The surface this binder covers is mostly helical, with a stretch of aromatic and aliphatic side chains bordered by lysines and polar loops. It belongs to an RNA polymerase sigma-70 factor from Gammaproteobacteria, and the binder is a 72-residue miniprotein that meets it with two helices.

The target sequence is: MFERSDETLIKQALKGKKSAWIALVKRYEKPLYNYALRMVSNPDDALDLMQDVFVAVFRNLSSFRGDSPFKGWLFKIAHYRCIEFYRKKKPTQSLDDSPEPEEIDDTACPEGSLSTGQQVIGIQNALQHLPMNQKLVVELKFFQHATFDEIAKQLGISVNTAKSRLYSGLDKLKEYVELDYV

The starting binder is: DEDEDEDEIMDEMEDQFDALYERFFEVRARLAASDDDDDDAALRAELIQLQFDILALMMKMAYFEEKNQENQ

Folding the sequences together gives this model.
């Protein structure tokens, strides 16, 4: 049993012990990178987001009071940085605001390469099609195992709004997965 | 006095979700790295099944939490 607690690592890192900070980074980099992959569209952006979160965590580490688990505090920072990351990347919410149906299109894709892709459109790609506010609730509920009360507090919304966003997100995920089923 | 309460049942579903998604991620990574068409077909079939299983579990977890709030 060699694992130091988060509290111990934080105290050591605040005293300037670099090995304690590195241990915190190693402990959380995998779950944070997986979070970033779910939230952004490509791995380079996911790495940038993860780095931005760790920089923010490092700068604010002395503000952590221990009133809540460190993981929860770290992911709260991650959610705020993720929102800012999106705002910097899009002029008008290029998060694909809800798949615009159909307007039109040219059937001019003669190769129809979209419909014959070897890459299966998975649930991760379907998550990327959700509006950001629904994606955050789906992430918190299922990947971070938060209750609706916790989601409401963290996002500053009502419990009913959190539930509505979750159900809307699930309906869209089902739709995208079923479209891939063709 | 049912002490296998809703928290334990939800914890089990959360564990199932984590396992399904980890497997999904693993199968997707194998498929991206594979050059063998026969292995690809089996991996694609598993990936499709995992996606439906994950979605079904998400629906089950959302319904379970809503039902328990009604029952008090």
């Amino acid at each position: 049993m060699f694992e130091r607690s988060d509290e111990t690592l934080i105290k050591q890192a605040l005293k300037g012990k670099k090995s304690a900070w590195i241990a915190l980074v190693k402990r959380y980099e995998k779950p944070l990178y997986n979070y970033a992959l779910r939230m952004v569209s490509n791995p380079d952006d996911a790495l940038d987001l993860m780095q931005d979160v760790f920089v923010a965590v490092f700068r604010n580490l002395s503000s952590f009071r221990g009133d809540s688990p460190f993981k929860g505090w770290l992911f709260k920072i991650a959610h705020y940085r993720c929102i800012e990351f999106y705002r910097k990347k899009k002029p008008t919410q290029s998060l694909d605001d809800s798949p615009e149906p159909e307007e039109i299109d040219d059937t001019a894709c003669p190769e129809g390469s979209l419909s014959t892709g070897q890459q299966v459109i998975g649930i991760q790609n379907a998550l990327q099609h959700l509006p950001m506010n629904q994606k955050l609730v789906v992430e918190l509920k299922f990947f971070q195992h938060a209750t609706f009360d916790e989601i409401a507090k963290q996002l500053g919304i009502s419990v009913n709004t959190a539930k509505s966003r979750l159900y809307s997100g699930l309906d869209k995920l089902k739709e995208y997965v079923e479209l891939d089923y063709v | 006095d049912e002490d296998e309460d809703e928290d334990e049942i939800m914890d089990e579903m959360e564990d199932q979700f984590d396992a399904l998604y980890e497997r999904f991620f693993e199968v997707r990574a194998r498929l991206a790295a594979s050059d063998d068409d026969d292995d690809d077909a089996a991996l694609r079939a598993e990936l499709i099944q995992l996606q439906f299983d994950i979605l079904a579990l998400m629906m089950k977890m959302a319904y379970f939490e809503e039902k328990n709030q009604e029952n008090q």

All structures and binding outcomes here come from computation, and none has been measured. Each trial makes one or more replacements in the baseline, the best binder so far.

## Trial 1: Phe17Pro

The binder's Phe17 rests against target Phe142 and Phe143. How does Phe17Pro affect recognition of the target?

Predicted recognition suffers, and no reliable binding pose emerges. Proline probably costs both the aromatic packing and some regularity in the first helix.

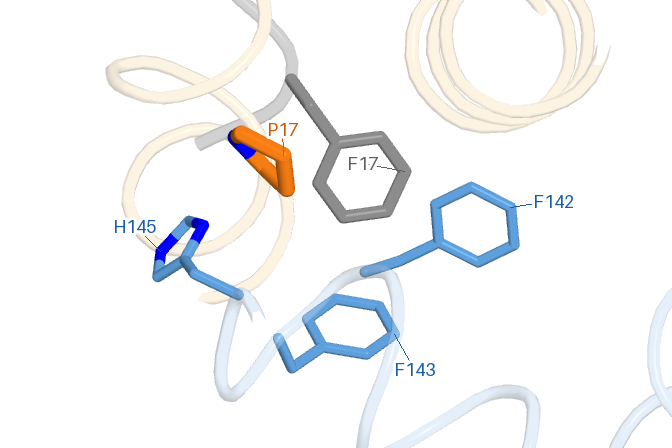
Phe17Pro is shown with the old side chain in gray, the new one in orange, and target Phe142, Phe143 and His145 in blue. In every panel, a dashed line is a polar contact in that particular model; only those that persist from model to model count as bonds in the text.

## Trial 2: Asp18Tyr

Binder Asp18 hydrogen-bonds to target His145. If Asp18Tyr were the only change, would binding stay the same?

No, it is predicted to decrease, and the binder's placement becomes uncertain. A bulky ring may not fit where the short carboxylate meets the histidine.

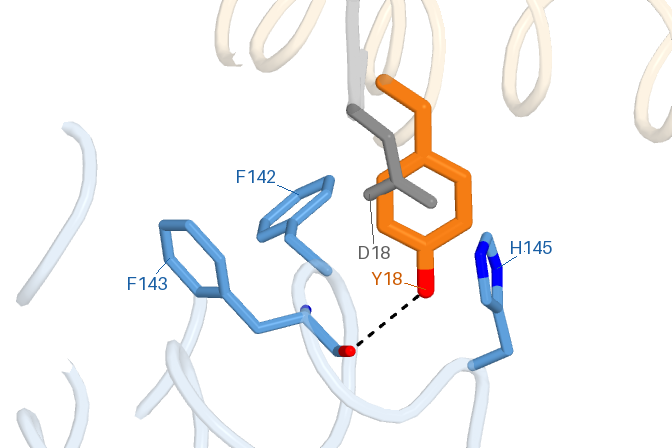
Asp18Tyr appears beside target Phe142, Phe143 and His145.

## Trial 3: Phe24Tyr

Binder Phe24 leans on target Ile123. Would Phe24Tyr make this binder worse at holding the target, or better?

Far better, by prediction, and this becomes the baseline. Tyr24 hydrogen-bonds to the backbone of target Ile123 and Gln124, suggesting that its added hydroxyl anchors the ring to exposed main chain. Farther away, binder Ala62 gains contact with target Tyr167, and binder Glu65 with target Thr147.

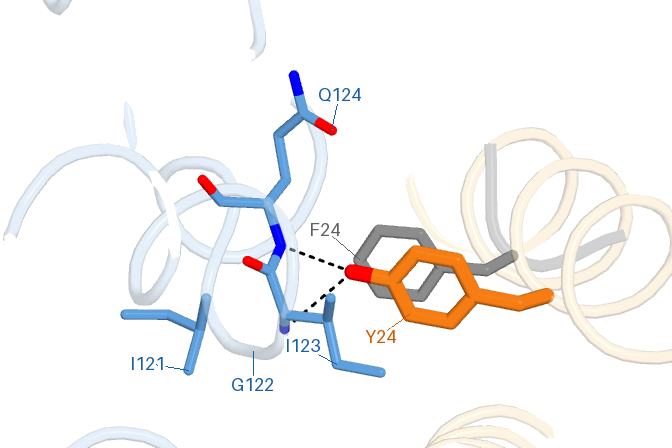
Phe24Tyr is drawn with target Ile121 through Gln124.

## Trial 4: Asp18Glu, Met59Ile and Ala62Ser

Binder Asp18 bonds to target His145, Met59 touches target Leu170, and Ala62 meets target Tyr167 through packing and a backbone hydrogen bond. Do Asp18Glu, Met59Ile and Ala62Ser make the binder stick better?

No, modelled binding is much worse. Glu18 keeps the histidine bond, but Ile59 and Ser62 only graze the target. Looser packing along the second helix is a plausible cause, though no single replacement can be blamed.

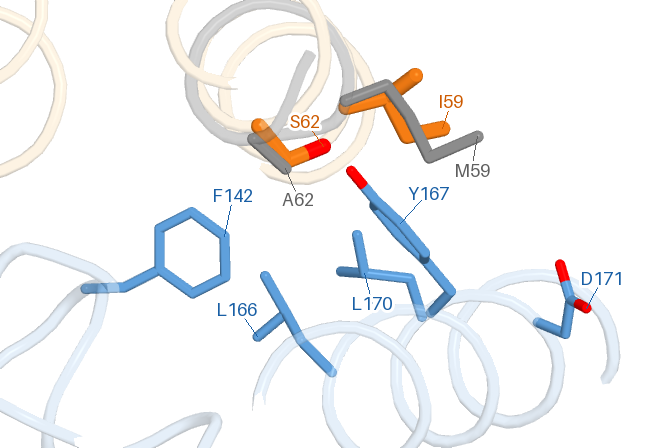
Ala62Ser and Met59Ile are shown near target Leu166, Tyr167 and Leu170.

## Trial 5: Tyr24Phe, Phe52Trp and Ala62Gly

Binder Tyr24 bonds to the target backbone, Phe52 lies against target Glu178 and Tyr181, and Ala62 meets target Tyr167. Do Tyr24Phe, Phe52Trp and Ala62Gly make the association less stable?

Yes, predicted stability falls. Trp52 still packs, but Phe24 loses the backbone bonds and Gly62 makes little contact. Given trial 3, the missing hydroxyl probably contributes.

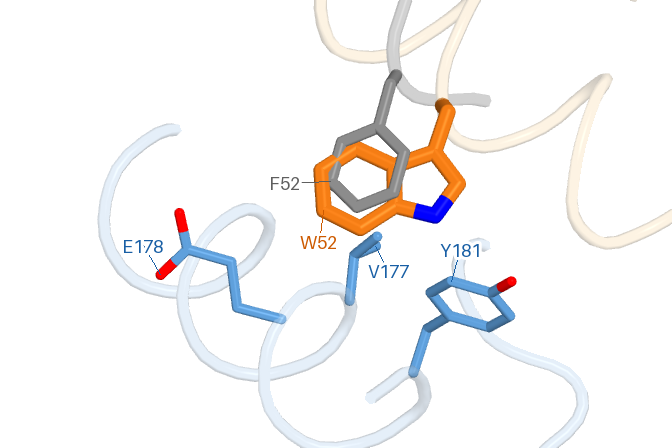
Phe52Trp appears with target Val177, Glu178 and Tyr181.

## Trial 6: Phe17Lys

Binder Phe17 still sits against target Phe142 and Phe143. What does Phe17Lys do to recognition?

Computed recognition suffers badly, with no dependable pose. Lysine suits a helix much better than proline does, so the two results together suggest that this patch needs the hydrophobic ring itself.

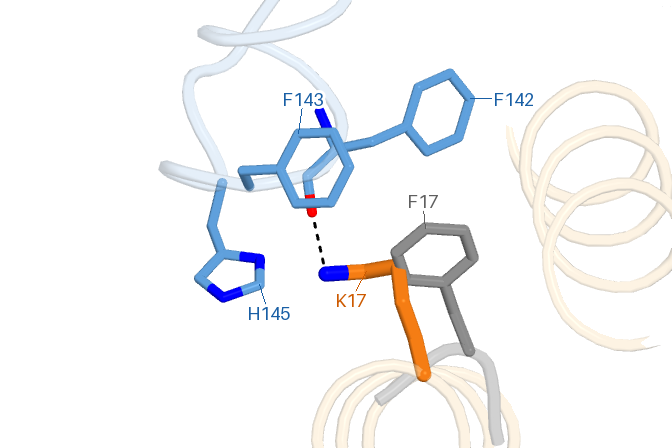
Phe17Lys is drawn beside target Phe142, Phe143 and His145.

## Trial 7: Gln51Met

Binder Gln51 touches target Gly122 and Ile123, hydrogen-bonding to the latter's backbone. With Gln51Met as the only difference, would binding hold steady?

No, it is expected to drop sharply, and the binder cannot be placed with confidence. Methionine is similar in size but lacks the amide, which points to a need for a polar group here.

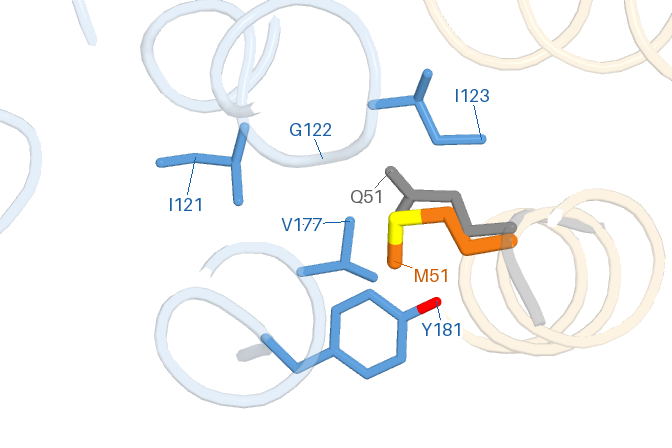
Gln51Met is laid onto the earlier design's pose, near target Gly122, Ile123 and Val177.

## Trial 8: Leu55Val

Binder Leu55 nestles among target Leu173, Lys174 and Val177. Would Leu55Val leave the binder better or worse at binding?

Worse, in the prediction. The binder adopts a different pose, with its Val55 against the target's Phe54, Val55 and Phe58. Valine may be too short to fill the original site.

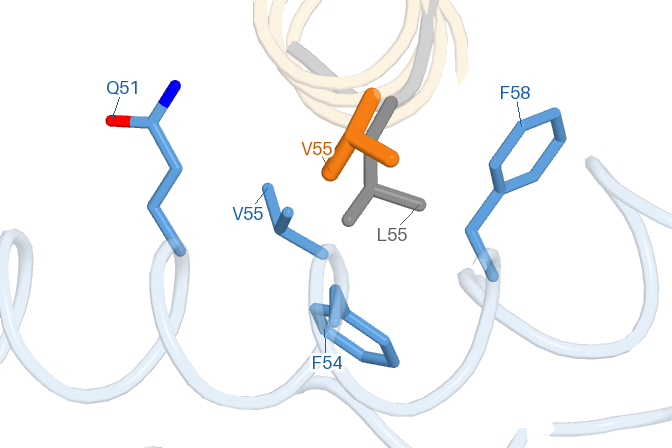
Leu55Val is shown with the old binder laid onto the new pose, beside target Phe54, Val55 and Phe58.

## Trial 9: Leu31Asp, Ala32Glu and Glu66Ile

Binder Leu31 and Ala32 have no lasting target contact, while Glu66 hydrogen-bonds to target Tyr167. Do Leu31Asp, Ala32Glu and Glu66Ile improve the grip?

No, predicted binding is far worse. Ile66 touches the tyrosine without bonding, Glu32 brushes target Pro110, and Asp31 finds no steady partner. Binder Tyr24 also loses its bond to target Gln124, and binder Ala62 and Glu65 lose some packing. The new charges might unsettle the binder's helices, but their effect is not isolated.

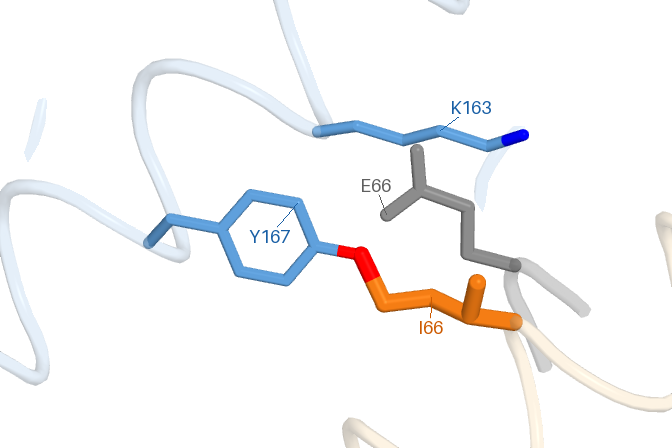
Glu66Ile appears with target Lys163 and Tyr167.

## Trial 10: Met58Leu

Binder Met58 fits against target Phe142, Leu170 and Leu173. Does Met58Leu destabilize the association?

Yes, the modelled association is much less stable, and no convincing pose is found. Both residues are hydrophobic, so shape probably matters: methionine's flexible chain may reach where branched leucine cannot.

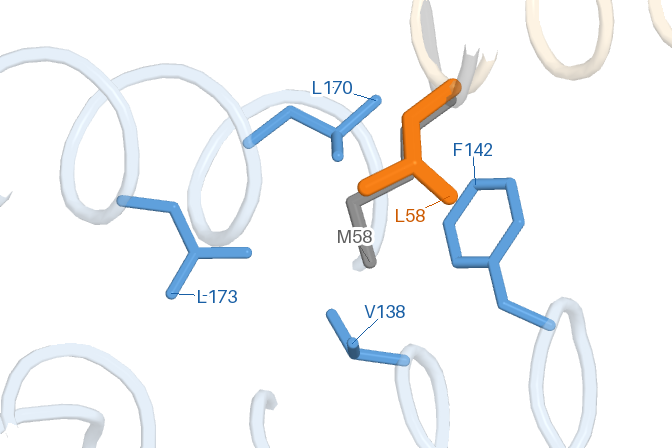
Met58Leu is laid onto the earlier design's pose, among target Val138, Phe142, Leu170 and Leu173.

## Trial 11: Glu14Asn, Glu65Asp and Gln69Ser

Binder Glu14 touches target His145, and Gln69 hydrogen-bonds to target Lys163. Binder Glu65 forms a salt bridge with target Lys141 and contacts target Thr147 and Phe148. How do Glu14Asn, Glu65Asp and Gln69Ser affect recognition?

Predicted recognition improves, and all three join Tyr24 in the baseline. The new residues keep the same partners, while binder Phe52 loses touch with target Glu178, so contacts alone don't explain the gain. Shorter side chains may give up less freedom on binding.

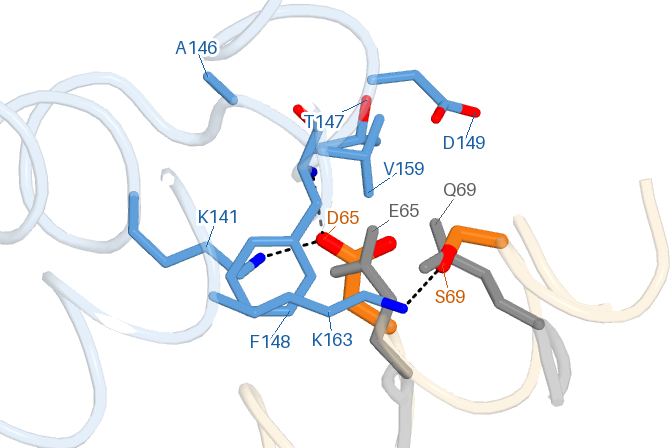
Glu65Asp and Gln69Ser are drawn with target Lys141, Thr147, Phe148 and Lys163.

## Trial 12: Glu66Asp

Binder Glu66 now lies against target Lys163 and Tyr167, bonding to the tyrosine. If only Glu66Asp changed, would binding remain the same?

Yes, predicted binding is about the same, and the baseline keeps Glu66. Asp66 preserves those contacts and adds a salt bridge to the lysine, which may be worth little in competition with water.

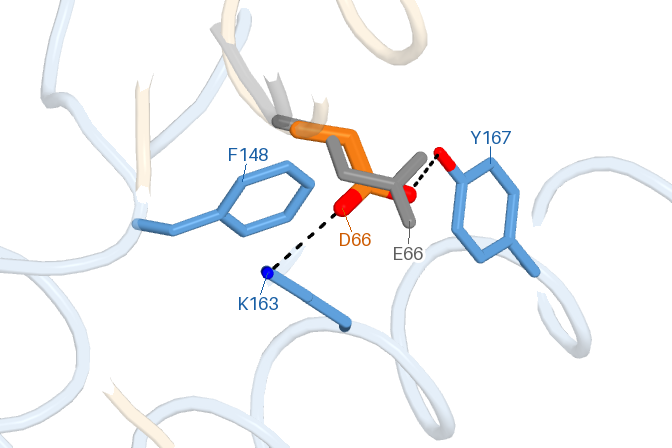
Glu66Asp is shown near target Phe148, Lys163 and Tyr167.

## Trial 13: Gln51Ser

Binder Gln51 still bonds to the backbone of target Ile123. Would Gln51Ser loosen the binder's hold on the target, or tighten it?

Neither, as computed, so the baseline stands. Ser51 keeps that bond, which may explain why it is tolerated where methionine is not. Binder Arg44 gains contact with target Ile121, and binder Phe52 with target Glu178, perhaps offsetting binder Tyr24's lost bond to target Ile123.

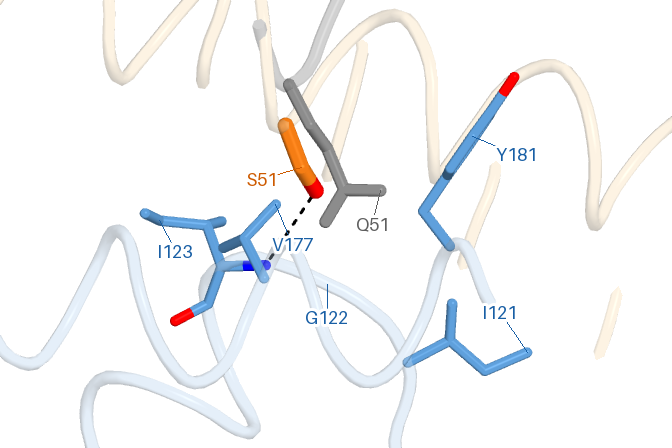
Gln51Ser appears beside target Ile121, Gly122, Ile123 and Val177.

## Trial 14: Tyr21Asn, Leu55Phe and Ser69Asn

Binder Tyr21 bonds to target Gln124 and rests on target Phe143. Binder Leu55 touches target Leu173 and Val177, and binder Ser69 bonds to target Lys163. Do Tyr21Asn, Leu55Phe and Ser69Asn help the binder stick?

No, predicted binding worsens. Phe55 still occupies the leucine's site, but Asn21 and Asn69 scarcely reach their partners, and binder Tyr24 loses its bond to target Gln124. These losses could explain the decline, leaving phenylalanine's own effect unknown.

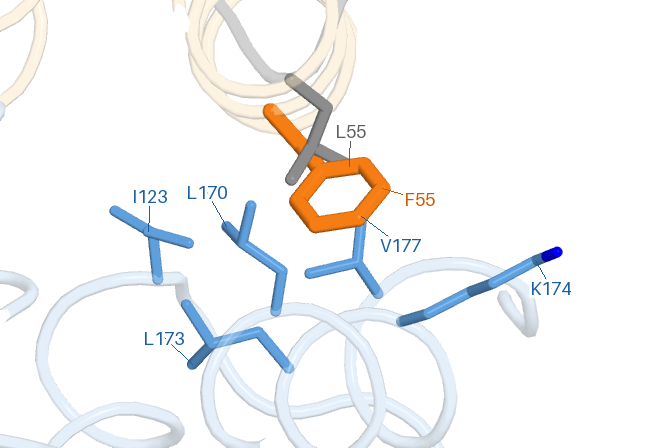
Leu55Phe is drawn with target Leu173, Lys174 and Val177.

## Trial 15: Glu66Ser

Binder Glu66 contacts target Lys163 and Tyr167. Does Glu66Ser make the complex less stable?

No, predicted stability is about the same, and the baseline is unchanged. Ser66 makes only glancing contact, suggesting that glutamate's hydrogen bond contributes little.

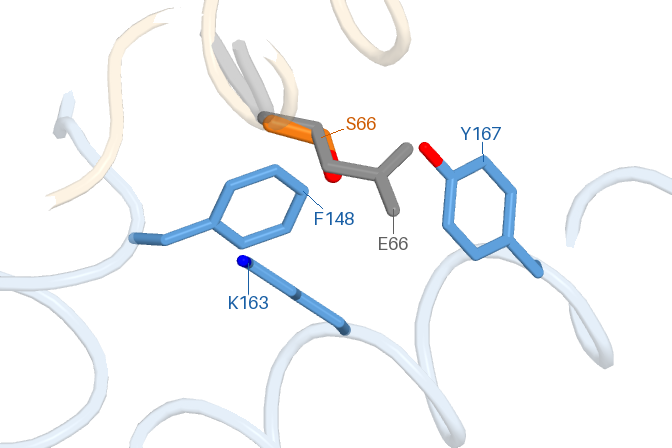
Glu66Ser is shown with target Phe148, Lys163 and Tyr167.

## Trial 16: Phe25Met, Gln51Ser and Phe52Gln

Binder Phe25 touches target Gln124, Gln51 bonds to target Ile123, and Phe52 lies against target Val177 and Tyr181. What do Phe25Met, Gln51Ser and Phe52Gln do to recognition?

Modelled recognition improves, and all three are kept. Ser51 holds the backbone bond, Met25 has no steady target partner, and Gln52 only skims the surface. As in trial 13, binder Arg44 reaches target Ile121 while binder Tyr24 loses its bond to target Ile123. Since Gln51Ser alone is neutral, the gain probably involves one or both other replacements, though the contacts don't show how.

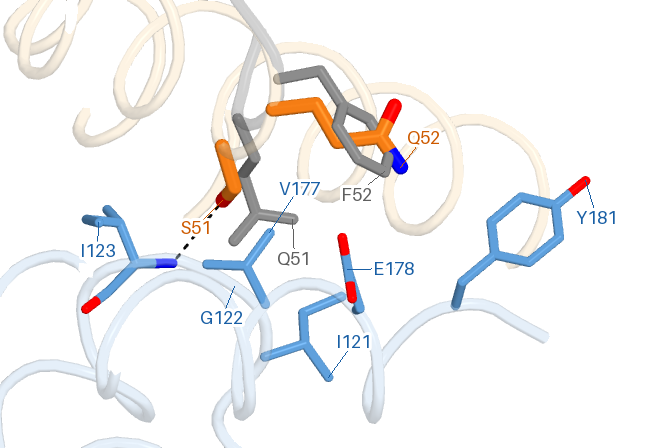
Gln51Ser and Phe52Gln appear near target Gly122, Ile123, Val177 and Tyr181.

## The resulting design

The best design overall carries Glu14Asn, Phe24Tyr, Phe25Met, Gln51Ser, Phe52Gln, Glu65Asp and Gln69Ser. It is predicted to bind far better than the start, with a confidently modelled interface.

Its sequence is: DEDEDEDEIMDEMNDQFDALYERYMEVRARLAASDDDDDDAALRAELIQLSQDILALMMKMAYFDEKNSENQ

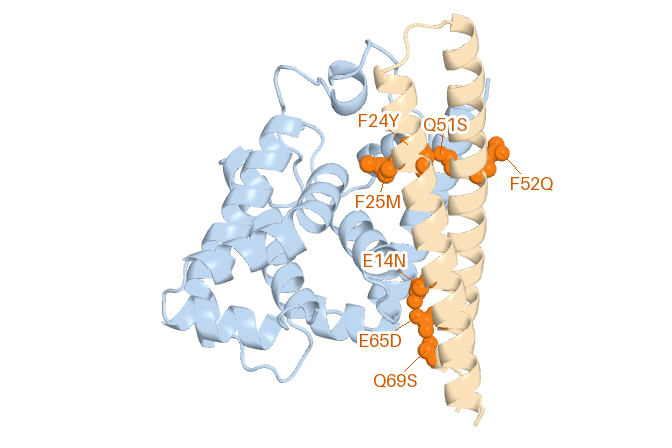
The whole final complex shows the target in pale blue and the binder in pale orange, with side chains that differ from the start as orange spheres.

## What this target wants

The predictions favor a closely fitted hydrophobic center: binder Phe17 against target Phe142 and Phe143, flexible Met58 against target Phe142, Leu170 and Leu173, and Leu55 against target Leu173 and Val177. Beside it, they favor hydrogen bonds to the target backbone around Ile123 and Gln124, from tyrosine at binder position 24 and glutamine or serine at 51.

Around the edge, they favor keeping binder Asp18 by target His145, and the short polar set of binder Asn14, Asp65 and Ser69 does well as a group. So does Met25 with Ser51 and Gln52, while binder position 66 accepts glutamate, aspartate or serine. Binder Tyr21, Met59 and Ala62 look worth keeping, though that evidence comes only from combined replacements.

In the binder, the predictions argue against proline or lysine at 17, a bulky ring at 18, losing the hydroxyl at 24 or the polar group at 51, and even the seemingly mild Leu55Val and Met58Leu.